User: The target is a dinitrogenase iron-molybdenum cofactor biosynthesis domain-containing protein from Halanaerobium.

Target sequence: MKLIIPAVGASNFETEIHENFGRANYFAVINCENNQIKFVNNTAANKSSGAGVGAAQLCADQNADAVAAYHFGPKAYEALKAAGIELLDLKEQKLIKEAFNDYQAGNLTEAEAGPGGHF

Starting antibody Fv: VH: QVQLVQSGAEVKKPGSSVKVSCKASGGSTSDVYFSWVRQAPGQGLEYLGEVDLESGTANYNKKFKGRVTITADKSTSTAYMELSSLRSEDTAVYYCARSGEEYEETFGALQYWGQGTMVTVSS VL: DVVMTQSPLSLPVTLGQPASISCRSSQSLVRGPSYALLNWFQQRPGQSPRRLIYKLSNRDSGVPDRFSGSGSGTDFTLKISRVEAEDVGVYYCMQDLKLPLTFGQGTKLEIK

Structure prediction before any mutation:
């Protein structure tokens, strides 16, 4: 089980969650079986357009089983769903560790399609 | 600078239909959607629905189920709203509004507004 | 649907004095520590609505810094630090977390 969380930096589980999925600086890639964390650069963040779809592709390339974020753009939402990736809403969590702990406890809710997304 | 220009005022009889257009000019049209919002005289704002310019896919406020159709023409950057089976209570100013650019990453709803189109339904 | 409730509905103010408008949502709009999908619009007499604030506290370009948005959870506030004559109009909050988009009833700001 791999969980991906958008991150502002590339340090450890105390790293802050990035507010923007598509434009996040990094993705934290967590192996939920051994609690190991690694960070990958979000190369899609530098795109002039399509950052959200590009970020979704990066998550799929990492073989993500789930992605947790504060909000998904409608196109990222569709791309992740089409890739069979579970999408989870974050609300008050600040740190990657908090999001990971809530994920492990089954305390995260599934994301819904929002405004601008109609598929 | 993005500008939204709507079609002119309309006077309609009950039971008929009206179609209002909204043409966007200037700025990027990448990753945007158009919304339709109406305002009856002396009343507040009411959302009718939206359309994604790129895909043409629409969402509707179910309050207007079956009476509203919202479409888009990507080639002209124009959105349309058609309201059928008009009643006197449909008398309102109909506004189009557009999201900001790169809505995918910005989540800026209803950033630009058209001038409004007065639709009067009278017998 | 998410219900948006504004107070007061009528707000007479003296020029140069502060004004504060409250908006309450029927469910949380928060998505992150400083992030909520709550917007503020101004409609001057005879004009189209104009967005002032998006995503809780971000001012649109050209909006004076005397306007500020704040709040958390379900409780949100628009503040005008010093009311000017051009601020006369109706103010609406709106949520864009869930469809349909929903507006508050509006707050009519008038100069005494």
């Amino acid at each position: 089980m791999k969980l991906i969380i958008p991150a502002v930096g590339a340090s450890n589980f105390e790293t802050e969650i990035h507010e923007n999925f598509g434009r996040a600086n990094y993705f934290a890639v967590i192996n939920c079986e051994n609690n190991q964390i690694k960070f990958v650069n979000n190369t899609a963040a530098n795109k002039s357009s399509g950052a959200g779809v590009g970020a979704a592709q990066l998550c799929a390339d990492q073989n993500a089983d789930a992605v947790a974020a504060y909000h998904f753009g409608p196109k990222a939402y569709e791309a992740l769903k089409a890739a069979g990736i579970e999408l989870l809403d974050l609300k008050e969590q600040k740190l990657i560790k908090e999001a990971f702990n809530d994920y492990q406890a089954g305390n995260l809710t599934e994301a819904e399609a929002g405004p601008g997304g109609h598929f | 600078q993005v500008q939204l220009v709507q079609s002119g005022a309309e006077v309609k009889k009950p039971g008929s239909s009206v179609k209002v257009s909204c043409k966007a000019s200037g700025g990027s049209t990448s990753d945007v959607y158009f919304s339709w919002v109406r305002q009856a005289p002396g009343q507040g704002l009411e959302y009718l629905g939206e359309v994604d310019l790129e895909s043409g896919t629409a969402n509707y406020n179910k309050k207007f189920k079956g009476r509203v159709t919202i479409t888009a023409d990507k080639s002209t950057s124009t959105a349309y709203m058609e309201l059928s089976s008009l009643r006197s209570e449909d008398t309102a100013v109909y506004y189009c509004a557009r999201s900001g650019e790169e809505y995918e990453e910005t989540f800026g709803a209803l950033q630009y507004w058209g001038q409004g189109t007065m639709v009067t339904v009278s017998s | 649907d998410v219900v948006m409730t504004q107070s007061p509905l009528s707000l007479p103010v003296t020029l140069g004095q502060p004004a504060s408008i409250s908006c309450r949502s029927s469910q949380s709009l928060v998505r992150g520590p400083s992030y909520a999908l709550l917007n503020w619009f101004q409609q001057r007499p005879g004009q189209s609505p104009r967005r002032l604030i998006y995503k809780l506290s971000n001012r649109d370009s050209g909006v004076p810094d005397r306007f500020s948005g704040s709040g958390s959870g379900t409780d949100f506030t628009l503040k005008i630090s010093r009311v000017e004559a051009e601020d006369v109009g109706v103010y609406y909050c709106m949520q864009d977390l869930k469809l349909p988009l929903t507006f508050g009833q509006g707050t009519k700001l008038e100069i005494k």

Model: All structures and binding outcomes described here are computational predictions, not experimental measurements.

User: Numbering each chain sequentially, what does heavy-chain E50N/light-chain V30Y do?

Model: This candidate is expected to be a far weaker binder. Heavy-chain E50 in CDR-H2 originally hydrogen-bonds to the backbone of target G116, while light-chain V30 in CDR-L1 grazes target K91. The candidate cannot be placed reliably, so its contacts are unknown, and neither swap can be blamed alone.

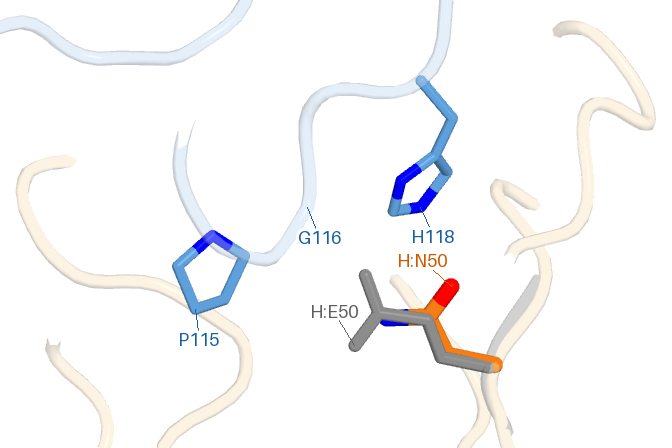
Heavy-chain E50N overlaid on the earlier pose, with the old side chain gray, the new orange, and target P115, G116 and H118 blue. The close-ups each come from a single predicted structure, whose polar contacts are dashed; some don't hold up in repeat predictions, and the text doesn't count them.

User: What about light-chain S34N?

Model: The modelled interface is about as good as before. This CDR-L1 serine hydrogen-bonds to target E19, whereas asparagine finds no lasting contact, suggesting the bond is dispensable here. The starting antibody remains the working design.

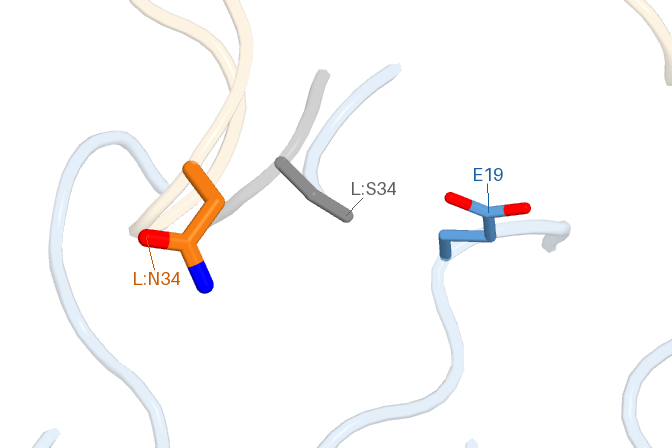
Light-chain S34N beside target E19.

User: And heavy-chain S30G?

Model: The calculation disfavors it. The CDR-H1 serine only brushes target S49, and glycine has no stable contact. Elsewhere, heavy-chain Y103 loses its packing against target P74, and heavy-chain E104 its bond to the target A76 backbone. Glycine's flexibility may unsettle the neighboring loops.

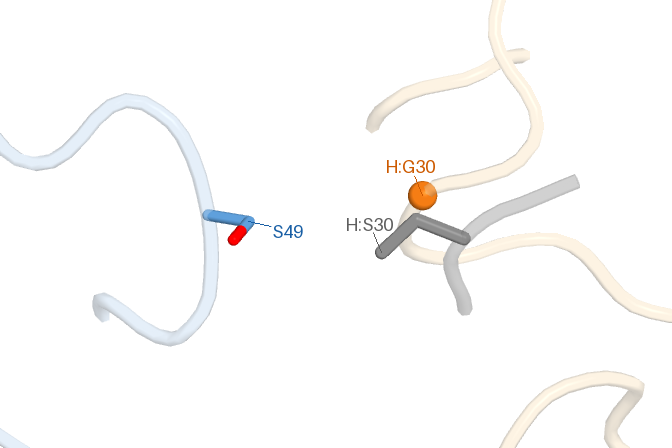
Heavy-chain S30G beside target S49.

User: How does heavy-chain E104D fare?

Model: Predicted binding is essentially unchanged, so E104 stays. The shorter CDR-H3 side chain gives up contacts with target G73, K75 and A76, and its neighbors lose others as the pose shifts. In apparent compensation, heavy-chain E102 and F107 meet target F119, and heavy-chain G108 forms a backbone hydrogen bond with target G117.

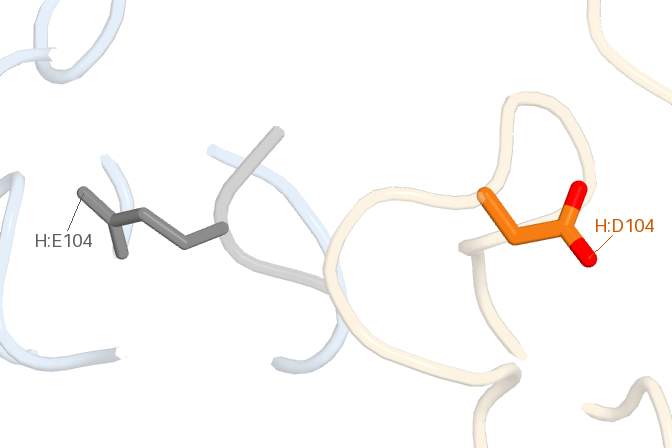
Heavy-chain E104D, with the old binder overlaid on the new pose.

User: What happens with heavy-chain E50T/light-chain G32I?

Model: The modelled interface deteriorates sharply. In the working design, heavy-chain E50 bonds to target G116, and light-chain G32 in CDR-L1 pairs backbone to backbone with target K91. No trustworthy pose emerges for the candidate, and either swap or both could be responsible.

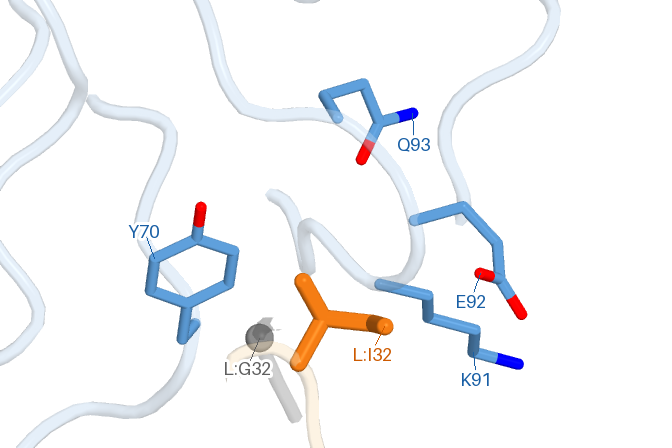
Light-chain G32I with target Y70, K91, E92 and Q93.

User: And heavy-chain Y103G/light-chain Y35L?

Model: This is expected to be a stronger binder and becomes the working design. Glycine in CDR-H3 gives up tyrosine's packing against target P74 and P115, while leucine in CDR-L1 only skims target E19, where tyrosine rested. The pose shifts, bringing heavy-chain D31 against target S49 and parting heavy-chain E104 from target G73 and K75. Removing bulk may allow better seating, but neither swap can take sole credit.

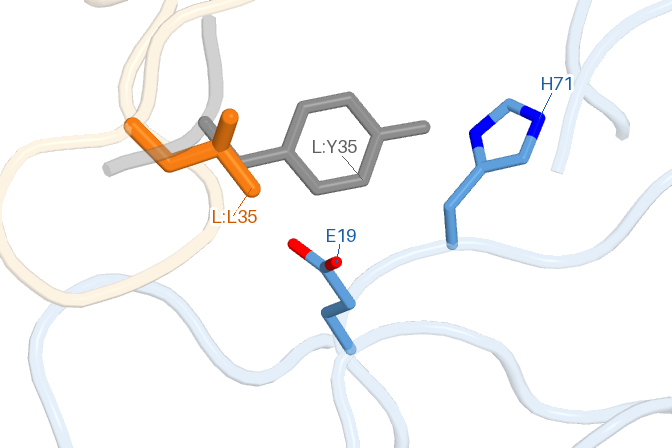
Light-chain Y35L with target E19 and H71.

User: What does heavy-chain Y33T do?

Model: The calculation has no real preference, so tyrosine stays. At this CDR-H1 position it lies against target G116 and G117. Threonine keeps the G116 contact, which suggests the full ring is unnecessary.

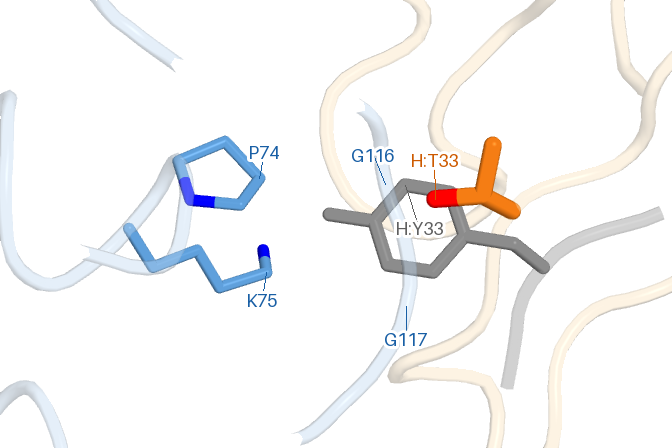
Heavy-chain Y33T with target P74, K75, G116 and G117.

User: How about light-chain L37F?

Model: The modelled interface improves, and the swap is kept. Leucine in CDR-L1 hardly reaches target H71 and H118, whereas phenylalanine packs against both, plausibly because its broad ring suits the histidine rings. Light-chain L35 and D96 also gain packing against target E19 and H118, respectively, and light-chain R31 moves its hydrogen bond from the backbone of target Y70 to that of L90.

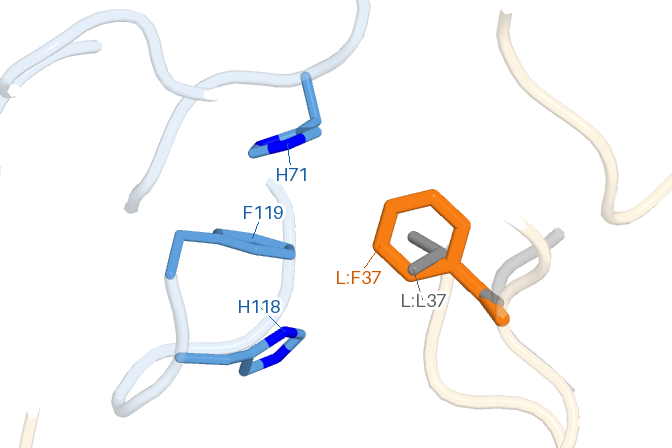
Light-chain L37F with target H71, H118 and F119.

User: And heavy-chain A109V?

Model: It is favored by the calculation and joins the working design. Alanine in CDR-H3 lightly touches target G117 and H118; valine touches P115, G116 and H118 just as lightly, and heavy-chain F107 loses its packing against target H118. These contacts do not explain the gain.

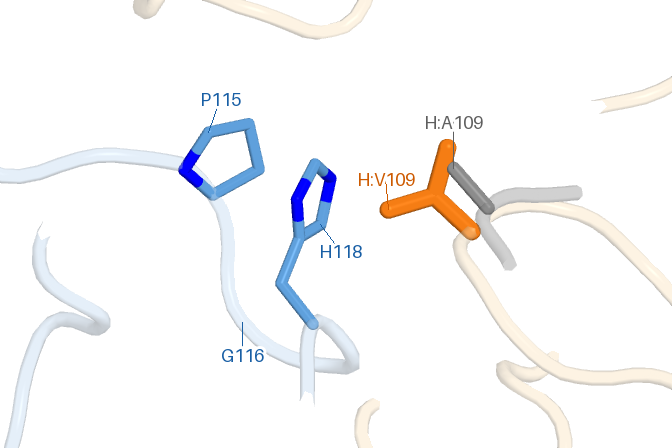
Heavy-chain A109V with target P115, G116 and H118.

User: What comes of light-chain D96Q?

Model: Expected binding stays about level, and D96 is retained. This CDR-L3 aspartate hydrogen-bonds to and packs against target H118, while glutamine rests on target F119 instead. Light-chain F37 likewise trades H118 for F119, which light-chain K55 also reaches. The new packing may offset the lost bonds.

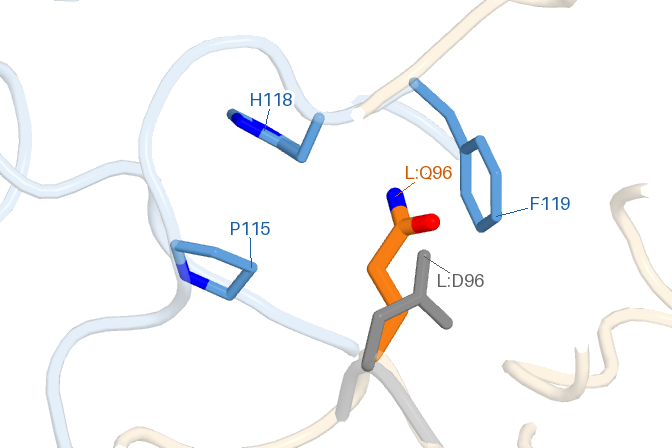
Light-chain D96Q with target P115, H118 and F119.

User: What about light-chain R31Y?

Model: The calculation strongly disfavors it. Arginine in CDR-L1 forms a salt bridge with target D89 and a hydrogen bond to the target L90 backbone. Tyrosine still packs against target Y70 and K91, and adds L90, but makes neither polar link. Packing apparently cannot replace them, though light-chain P33 and L99 also lose contacts.

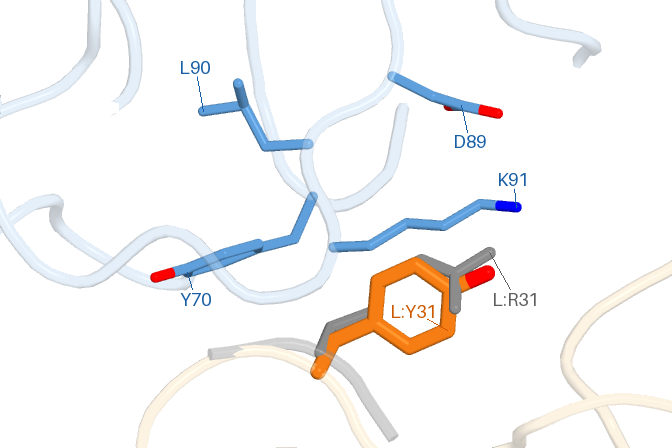
Light-chain R31Y with target Y70, D89, L90 and K91.

User: And heavy-chain F107K?

Model: The modelled interface holds roughly steady, so F107 stays. Lysine abandons this CDR-H3 position's packing against target F119, and heavy-chain G108 loses its backbone bond with target G117. Heavy-chain T106 picks up target H118 and F119, perhaps covering the loss.

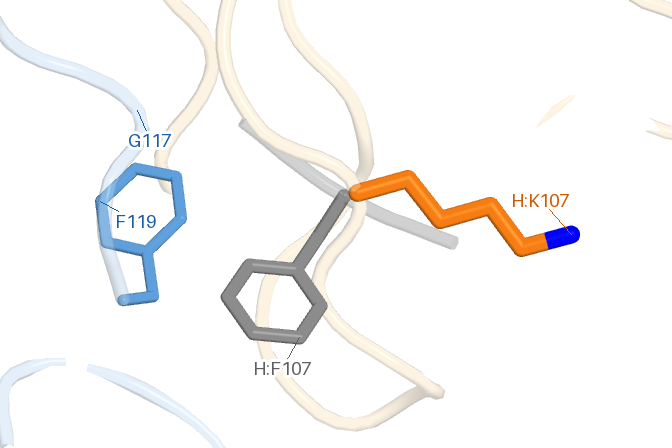
Heavy-chain F107K with target G117 and F119.

User: How does light-chain L35V fare?

Model: This candidate is expected to be a weaker binder. Leucine in CDR-L1 now lies against both target E19 and Y70, but valine keeps only E19. Its shorter side chain probably cannot span the two.

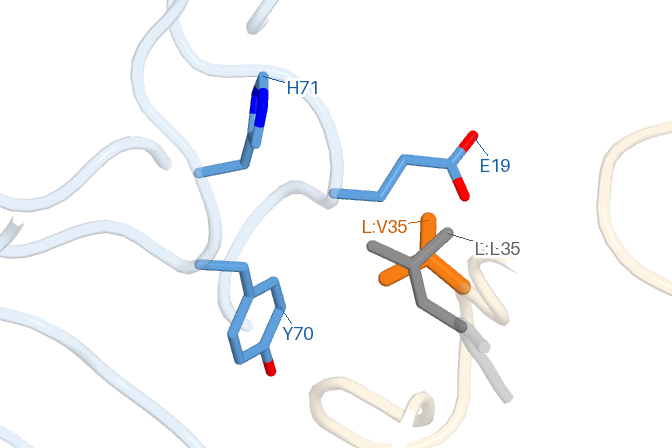
Light-chain L35V with target E19, Y70 and H71.

User: What does light-chain G32L do?

Model: The modelled interface deteriorates greatly. Leucine gains packing against target Y70 but loses glycine's backbone bond with target K91. Light-chain P33 and S34 also let go of target K94 and E19, respectively. This stretch of CDR-L1 may need glycine's small size or backbone freedom, which would also fit the candidate containing G32I.

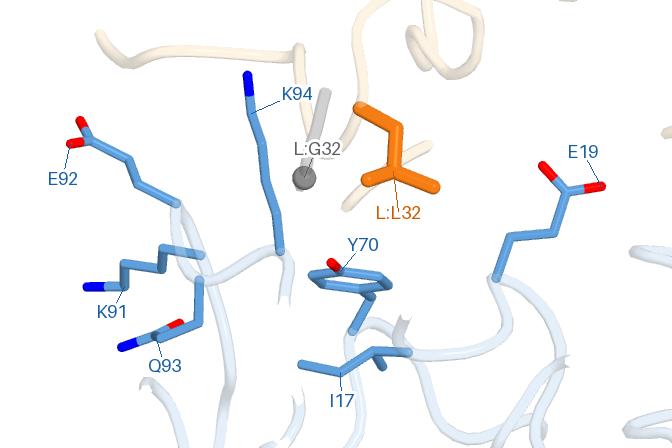
Light-chain G32L with target residues including E19, Y70, K91 and K94.

User: Which design comes out best?

Model: The working design, carrying heavy-chain Y103G/A109V and light-chain Y35L/L37F. Its interface is confidently modelled, and it is expected to be a far stronger binder than the start.

Final sequence: VH: QVQLVQSGAEVKKPGSSVKVSCKASGGSTSDVYFSWVRQAPGQGLEYLGEVDLESGTANYNKKFKGRVTITADKSTSTAYMELSSLRSEDTAVYYCARSGEEGEETFGVLQYWGQGTMVTVSS VL: DVVMTQSPLSLPVTLGQPASISCRSSQSLVRGPSLAFLNWFQQRPGQSPRRLIYKLSNRDSGVPDRFSGSGSGTDFTLKISRVEAEDVGVYYCMQDLKLPLTFGQGTKLEIK

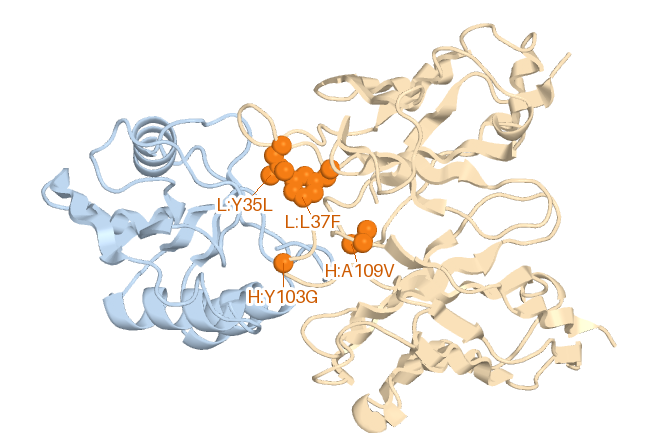
The final complex, with the target pale blue, the binder pale orange and the changed side chains as orange spheres.

User: What does this target want from a binder?

Model: The predictions favor a closely fitted light-chain CDR-L1: arginine at 31 for target D89, glycine at 32 for the target K91 backbone, leucine at 35 across target E19 and Y70, and an aromatic ring at 37 against target H71 and H118.

On the heavy chain, they favor valine at 109 and, alongside light-chain L35, glycine at 103. In the final model, acidic heavy-chain D31 and D52 pair with target K75, E102 pairs with target R23, and E50 bonds to target G116, though no single swap tests these. Heavy-chain 33, 104 and 107 and light-chain 34 and 96 each tolerate the one alternative tried.

The predictions argue against bulk at light-chain 32, tyrosine in place of the charge at light-chain 31, shortening light-chain 35 to valine, and glycine at heavy-chain 30. Replacing heavy-chain E50 also looks risky, though that evidence comes only from paired swaps.